# Fitting a minibinder to a strand edge of RusA

An exposed β-strand edge poses a particular chemical problem. Its backbone offers hydrogen bonds, but water satisfies these too, so a binder must also cover nonpolar side chains and accommodate nearby charges. Here the target is the endodeoxyribonuclease RusA from Hyphomicrobiales, whose site combines a leucine-bearing strand, a helix and acidic loops.

Target sequence: MIRLELPFPPSVNAMYANGGNKRGRHKTARYKAWMTEAGYRIKDSHRQGLREYSLSVAVKRPDKRCRDIDNLVKPINDLLQGSGIIKNDSHCEQLTLSWDSTLNCECLVCVEPFQLTSREDDHHGERCQ

Starting minibinder, 67 residues: QHYITLTLIPRAPSRARAEARARRRLAADPAFARIRLERIEPRPDGRYAVEFRAPRESLNYGRLPNV

Backbone model:
Amino acid sequence: MIRLELPFPPSVNAMYANGGNKRGRHKTARYKAWMTEAGYRIKDSHRQGLREYSLSVAVKRPDKRCRDIDNLVKPINDLLQGSGIIKNDSHCEQLTLSWDSTLNCECLVCVEPFQLTSREDDHHGERCQ
Amino acid sequence: QHYITLTLIPRAPSRARAEARARRRLAADPAFARIRLERIEPRPDGRYAVEFRAPRESLNYGRLPNV
């Protein structure tokens, strides 16, 4: 299991900005700053290049506002892929998202290899009858 | 056609409330409206693990559909 304690991620809506009516998009200062800070928390031992993976994200609410937690997943997957922890974010097989007020950090990310054998071959469960 | 397991862990007084709260935590996106509830499991800490089967394209990660 790969465990990361990260700063509170920007929402997907805060990752890019357009200059008026142009099509071009630029990463926001907030997104760049977050990627730099989160990057300092990644060690070489984390860069395992996982193929299929399970992702768990627990975040402590930064305030009392109503927020959609799924908006926080994209920057995390970008970090995981860009840092070599995962091969491709399209290979996420399980995603767990939670608000957790008991955290001692802003954002706790856990990444594991997804074990197809533990899901299908480990059990006698699936039978075509 | 490809689905993943998506789990949310809301605090709720009942299973029905847990499902409703889990759905409200997601963006108001038609792709999430089509997720199927698979399982709700109570946790010792007063939360519920609400497990869905979600289309993989829902993992465009909480962005609104192309509006």
């Amino acid at each position: 299991m790969i465990r990361l304690e990260l700063p509170f991620p920007p929402s997907v809506n805060a990752m890019y900005a357009n200059g008026g009516n142009k099509r071009g998009r630029h990463k926001t200062a907030r997104y760049k700053a977050w990627m730099t800070e989160a990057g300092y928390r990644i060690k070489d031992s984390h860069r395992q290049g996982l193929r299929e993976y399970s992702l768990s994200v627990a975040v402590k609410r930064p305030d009392k506002r109503c927020r959609d937690i799924d908006n926080l997943v994209k920057p995390i997957n970008d970090l995981l892929q860009g840092s070599g922890i995962i091969k491709n974010d399209s290979h996420c097989e399980q995603l767990t998202l939670s608000w957790d007020s008991t955290l001692n950090c802003e954002c706790l990310v856990c990444v594991e290899p997804f074990q197809l054998t533990s899901r299908e071959d480990d059990h006698h469960g699936e039978r075509c009858q | 056609q490809h689905y993943i397991t998506l789990t949310l862990i809301p605090r709720a007084p009942s299973r029905a409330r847990a499902e409703a709260r889990a759905r409200r935590r997601l963006a108001a996106d038609p792709a999430f409206a089509r997720i199927r509830l698979e399982r709700i499991e109570p946790r010792p800490d007063g939360r519920y693990a609400v497990e869905f089967r979600a289309p993989r394209e829902s993992l465009n990660y909480g962005r609104l559909p192309n509006v």

Every structure and binding outcome here is predicted by computation, and none is measured. Each mutant is compared with the template, meaning the best design so far. Residues belong to the binder unless marked as the target's.

## 1. Thr5Asn/Ile9Thr

Thr5, in the first strand, pairs its backbone with target Glu93 and Leu95 and touches target Gln94. Ile9, just past that strand, rests against target Thr96 and Ser98.

Replacing them is predicted to diminish binding, so the template stays. The binder shifts, with Asn5 keeping the pairing but leaving target Gln94, and Thr9 hydrogen-bonding to target Leu97 and Ser98. The new bonds may not repay the lost packing.

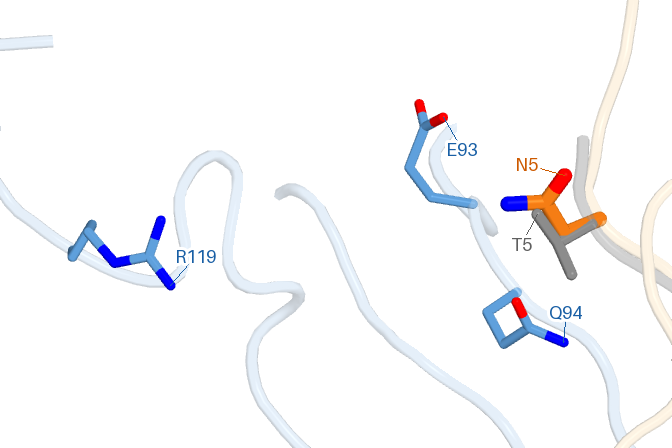
Thr5Asn near target Glu93, Gln94 and Arg119, with the old side chain gray, the new one orange and target residues blue. In every panel, a dashed line is a polar contact in that particular model; only those that persist from model to model count as bonds in the text.

## 2. Ile4Phe/Tyr61Thr

Ile4, on the first strand, lies against target Glu93, while loop residue Tyr61 touches Val73 in the target's helix.

A boost in binding is predicted, and this mutant becomes the template. In an adjusted pose, Phe4 reaches both target Glu93 and Leu95. Thr61 makes no lasting contact, and Leu59 loses its packing against target Leu95. The ring plausibly covers that leucine well, though either edit could be responsible.

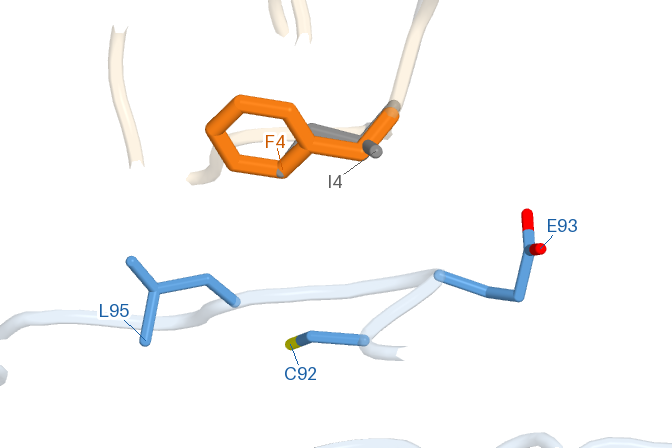
Ile4Phe beside target Cys92, Glu93 and Leu95.

## 3. Leu6Tyr/Leu64Phe

Strand residue Leu6 contacts target Leu95, and loop residue Leu64 has no consistent partner at this stage.

The pair is predicted to diminish binding sharply and is dropped. The binder moves, Tyr6 touches target Leu95 and Leu97, and Phe64 meets target Tyr16 and Arg25. Despite these added contacts, the larger rings may force a less favorable fit.

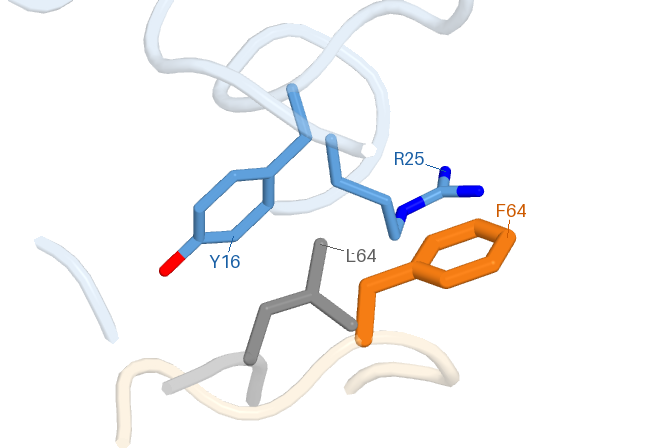
Leu64Phe with target Tyr16 and Arg25.

## 4. Arg23Glu/Ala31Thr

Neither Arg23, in the binder's helix, nor Ala31, in a loop, holds a contact with the target.

These edits are predicted to boost binding, and both enter the template. The new side chains also stay off the interface, but the binder resettles so that Leu8 meets target Leu97 and Asn66 hydrogen-bonds to target Asp70. The effect appears indirect, perhaps through the binder's shape or charge.

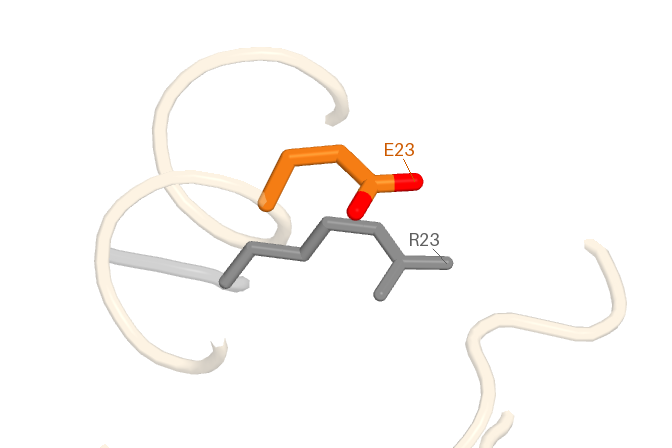
Arg23Glu, with the old binder laid onto the new pose and no target residue near enough to draw.

## 5. Ala27Glu/Thr61Ser

Ala27 in the helix and Thr61 in a loop both lack regular target partners.

Predicted binding is essentially unchanged, and the template stands. Neither new residue engages the target, although Leu59 now rests against target Cys92. These positions seem to tolerate such polar replacements.

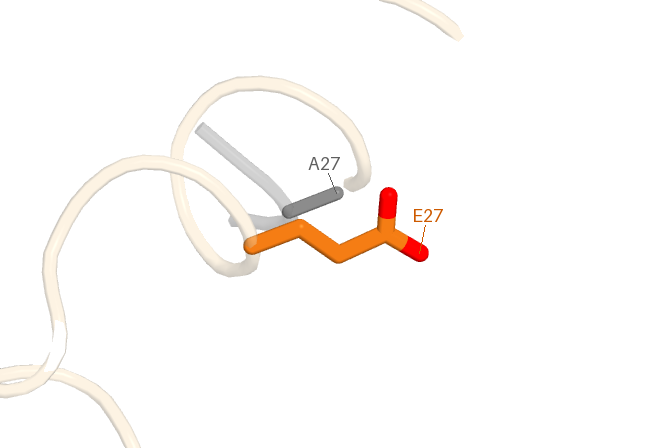
Ala27Glu, with no target residue close enough to show.

## 6. Leu6Met/Leu64Lys

In the current template, Leu6 touches target Leu95 and Leu97. Leu64 now lies against target Asp70 and hydrogen-bonds to it through the backbone.

The mutant is predicted to diminish binding greatly and is discarded. It cannot be placed on the target reliably, so there are no new contacts to interpret. One or both leucines may supply a shape that these flexible side chains lack.

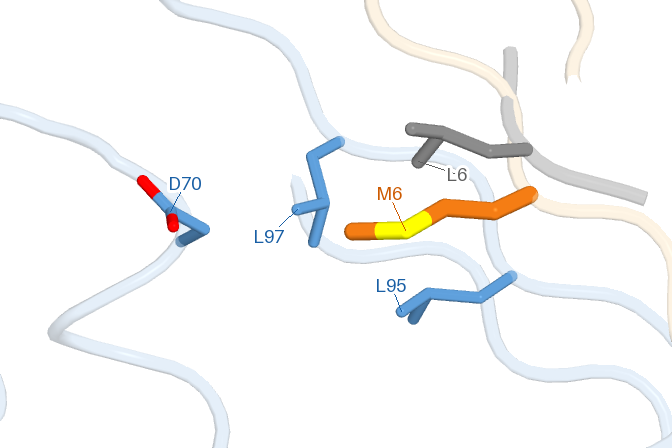
Leu6Met with target Asp70, Leu95 and Leu97.

## 7. Thr5Gln/Asn66His

Thr5 pairs with the target strand and touches its Gln94. Near the binder's end, Asn66 hydrogen-bonds to target Asp68 and Asp70.

Predicted binding falls steeply, so neither edit is kept. Gln5 preserves its contacts and adds a hydrogen bond to target Gln94, while His66 holds target Asp68 but releases Asp70. That lost bond may matter, as may giving up threonine's β-branched shape, which favors strands.

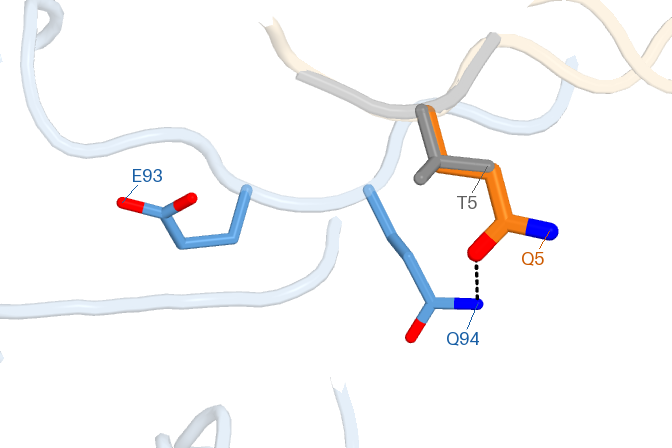
Thr5Gln beside target Glu93 and Gln94.

## 8. Phe4Tyr/Thr5Val

Phe4 covers target Glu93 and Leu95, and Thr5 pairs with their backbone while touching target Gln94.

The edits leave predicted binding about level, and the template is retained. Both new residues reproduce the old contacts. Elsewhere, Asn60 gains target Lys74 and Asn77, Leu59 gains target Cys92, and Leu6 loses target Leu97. Valine is β-branched like threonine, suggesting that shape matters more than a hydroxyl at position 5.

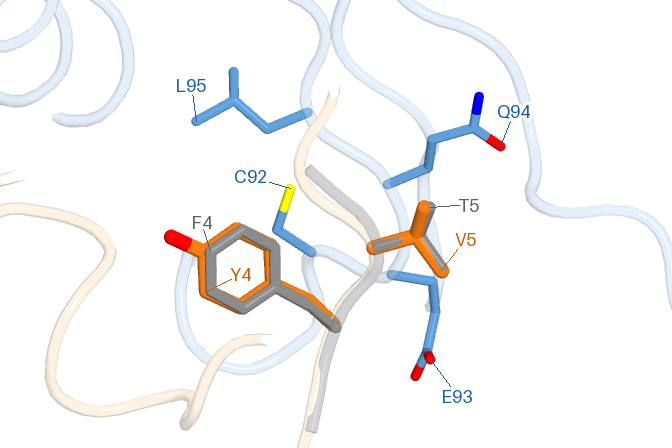
Thr5Val and Phe4Tyr with target Cys92, Glu93, Gln94 and Leu95.

## 9. Phe4Tyr/Leu59Glu

Phe4 again starts against target Glu93 and Leu95, while loop residue Leu59 only grazes target Cys92 and Leu95.

This combination is predicted to diminish binding severely and is set aside. Tyr4 keeps its partners, but Glu59 finds none. The binder slides, gaining a salt bridge from Arg25 to target Asp68 but losing the bond from Asn66 to target Asp70. Since mutant 8 tolerates Tyr4, the likelier cause is a carboxylate beside a nonpolar patch.

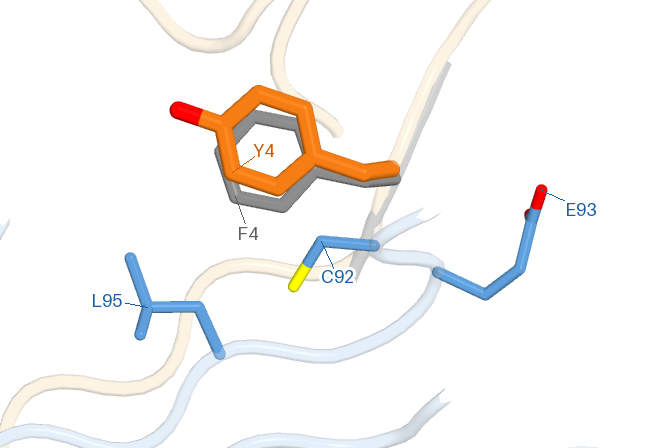
Phe4Tyr near target Cys92, Glu93 and Leu95.

## 10. Arg56Lys/Arg63Glu

Loop residue Arg56 forms a salt bridge with target Glu93 and hydrogen-bonds to the backbone of target Ser90 and Cys92. Arg63 brushes target Asp70.

Little change in binding is predicted, and the template remains. Lys56 keeps the salt bridge and the bond to target Ser90, while Glu63 has no stable partner. A positive charge may be most of what position 56 needs.

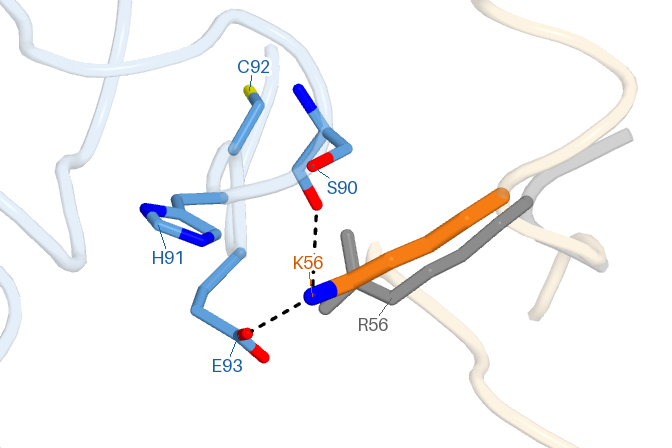
Arg56Lys with target Ser90, His91, Cys92 and Glu93.

## 11. Tyr3Ser/Thr7Leu

On the first strand, Tyr3 skims target Glu93. Thr7 pairs with target Leu95 and Leu97 and touches target Thr96.

Binding is predicted to diminish substantially, and the edits are abandoned. Ser3 still skims its partner, and Leu7 keeps its contacts while adding target Gln94. Arg11 approaches the like charge of target Arg61. That repulsion or a less stable strand could contribute, but the contacts give no clear explanation.

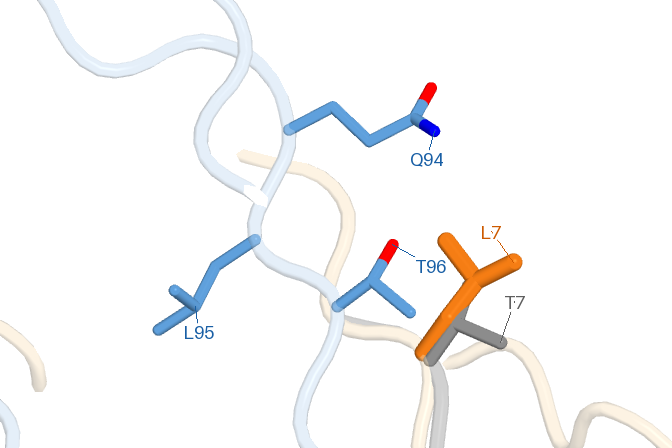
Thr7Leu beside target Gln94, Leu95 and Thr96.

## 12. Ile9Asn/Leu64Asn

Ile9 sits against target Thr96 and Ser98, and Leu64 against target Asp70.

A large loss of binding is predicted, leaving the template in place. The binder docks differently, with Asn9 bonding to target Cys92 and Glu93, farther back along the chain, and Asn64 disengaged. The two nonpolar side chains may help hold the original alignment.

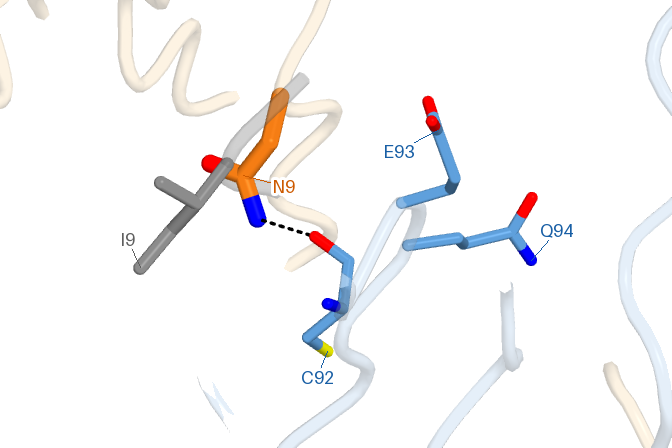
Ile9Asn with target Cys92, Glu93 and Gln94, the old binder laid onto the new pose.

## 13. Leu8Phe/Leu59Pro

Leu8 ends the first strand against target Leu97, and Leu59 lightly contacts target Cys92 and Leu95.

Together the edits are predicted to diminish binding drastically, and neither is retained. No dependable placement emerges. Phenylalanine might crowd the strand, or proline might distort the loop, but these possibilities cannot be separated.

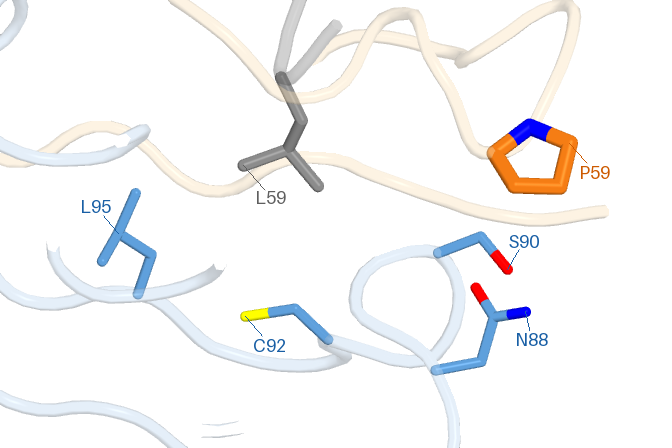
Leu59Pro with target Asn88, Ser90, Cys92 and Leu95, the mutant laid onto the template's pose.

## 14. Gly62Ala/Leu64Asp

Loop residue Gly62 just reaches target Asp70 and Asn71, while Leu64 touches and hydrogen-bonds to target Asp70.

Predicted binding drops heavily, so the template holds. The binder shifts, both new residues lose contact, and Asn66 releases target Asp70, which Asp29 now approaches. Acid near acid is probably unfavorable. Yet aromatic, basic and neutral replacements at 64 also accompany large losses, hinting that leucine's shape matters.

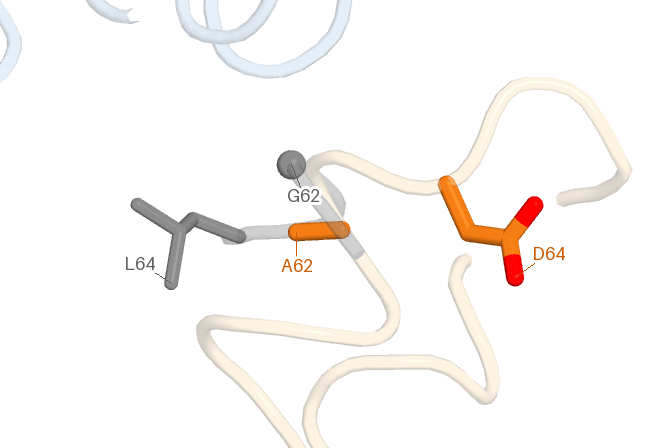
Leu64Asp and Gly62Ala, with the old binder laid onto the new pose and no target residue within drawing range.

## 15. Phe32Tyr/Asn66Gln

Loop residue Phe32 has no persistent contact in this template, and Asn66 hydrogen-bonds to target Asp68 and Asp70.

The mutant is predicted to boost binding and takes over as template. Tyr32 stays off the interface, while Gln66 lies against target Asp68 and, unlike His66, keeps the bond to target Asp70. Leu59 gains target Cys92, and Asn60 gains target Lys74 and Asn77. The longer amide may seat the loop better, though Tyr32 could contribute indirectly.

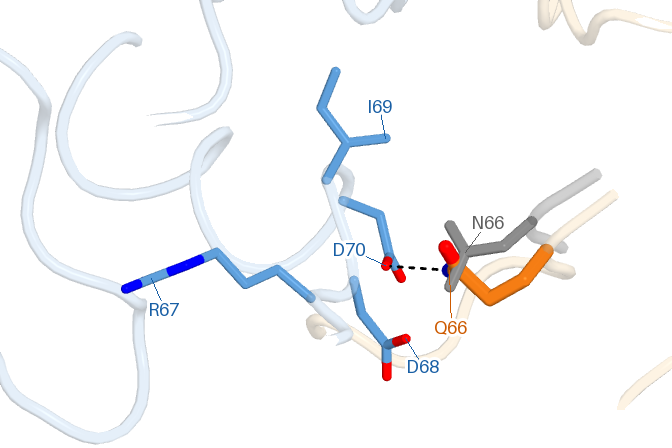
Asn66Gln with target Arg67, Asp68, Ile69 and Asp70.

## 16. Asp29Asn/Asn60His

Loop residue Asp29 makes no regular target contact. Asn60 touches target Lys74 and hydrogen-bonds to target Asn77 and Asp89.

These edits are predicted to diminish binding and are not carried forward. Asn29 has no partner, and His60 lies against target Asp89 and Ser90 without the former hydrogen bonds. Leu59 and Arg63 also lose contacts. The ring probably cannot reproduce the small amide's bonding geometry.

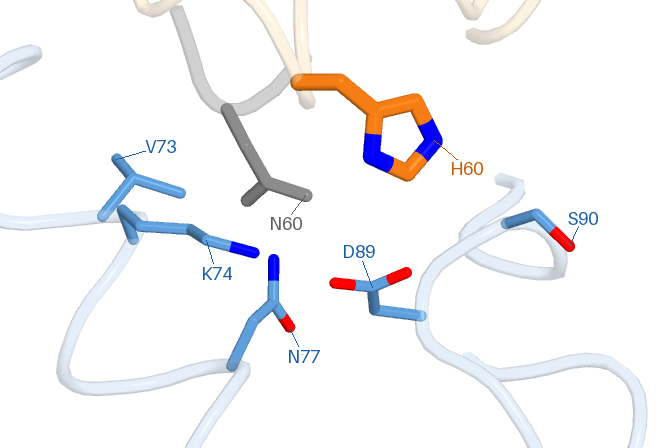
Asn60His with target Val73, Lys74, Asn77, Asp89 and Ser90.

## What this target wants

Mutant 15 is the best overall, carrying Ile4Phe/Arg23Glu/Ala31Thr/Phe32Tyr/Tyr61Thr/Asn66Gln. It has a confidently modelled interface and is predicted to bind far better than the starting design.

Final sequence: QHYFTLTLIPRAPSRARAEARAERRLAADPTYARIRLERIEPRPDGRYAVEFRAPRESLNTGRLPQV

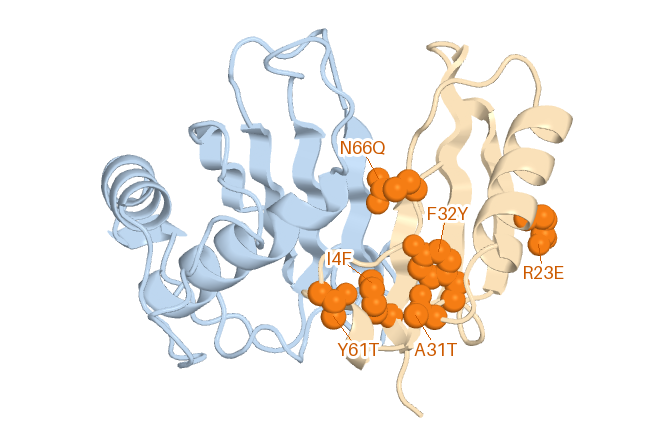
The final complex, with the target pale blue, the binder pale orange and side chains that differ from the start as orange spheres.

The predictions favor a binder strand paired with target residues 93 to 97, with β-branched side chains at 5 and 7. They favor an aromatic ring at 4, leucines at 6 and 8 against target Leu95 and Leu97, and isoleucine at 9. Arg47 adds a hydrogen bond to the backbone of target Trp99.

In the binder's final loop, they favor a positive charge at 56 for target Glu93, leucines at 59 and 64, and amides at 60 and 66 that bond to target Asn77, Asp89 and Asp70.

Because the edits come in pairs, individual preferences remain inferences. Still, the predictions argue against acids at 59 or 64, polar residues at 9, larger rings at 6 or 8, and added contacts that cost the strand its alignment or the loop its hold on target Asp70.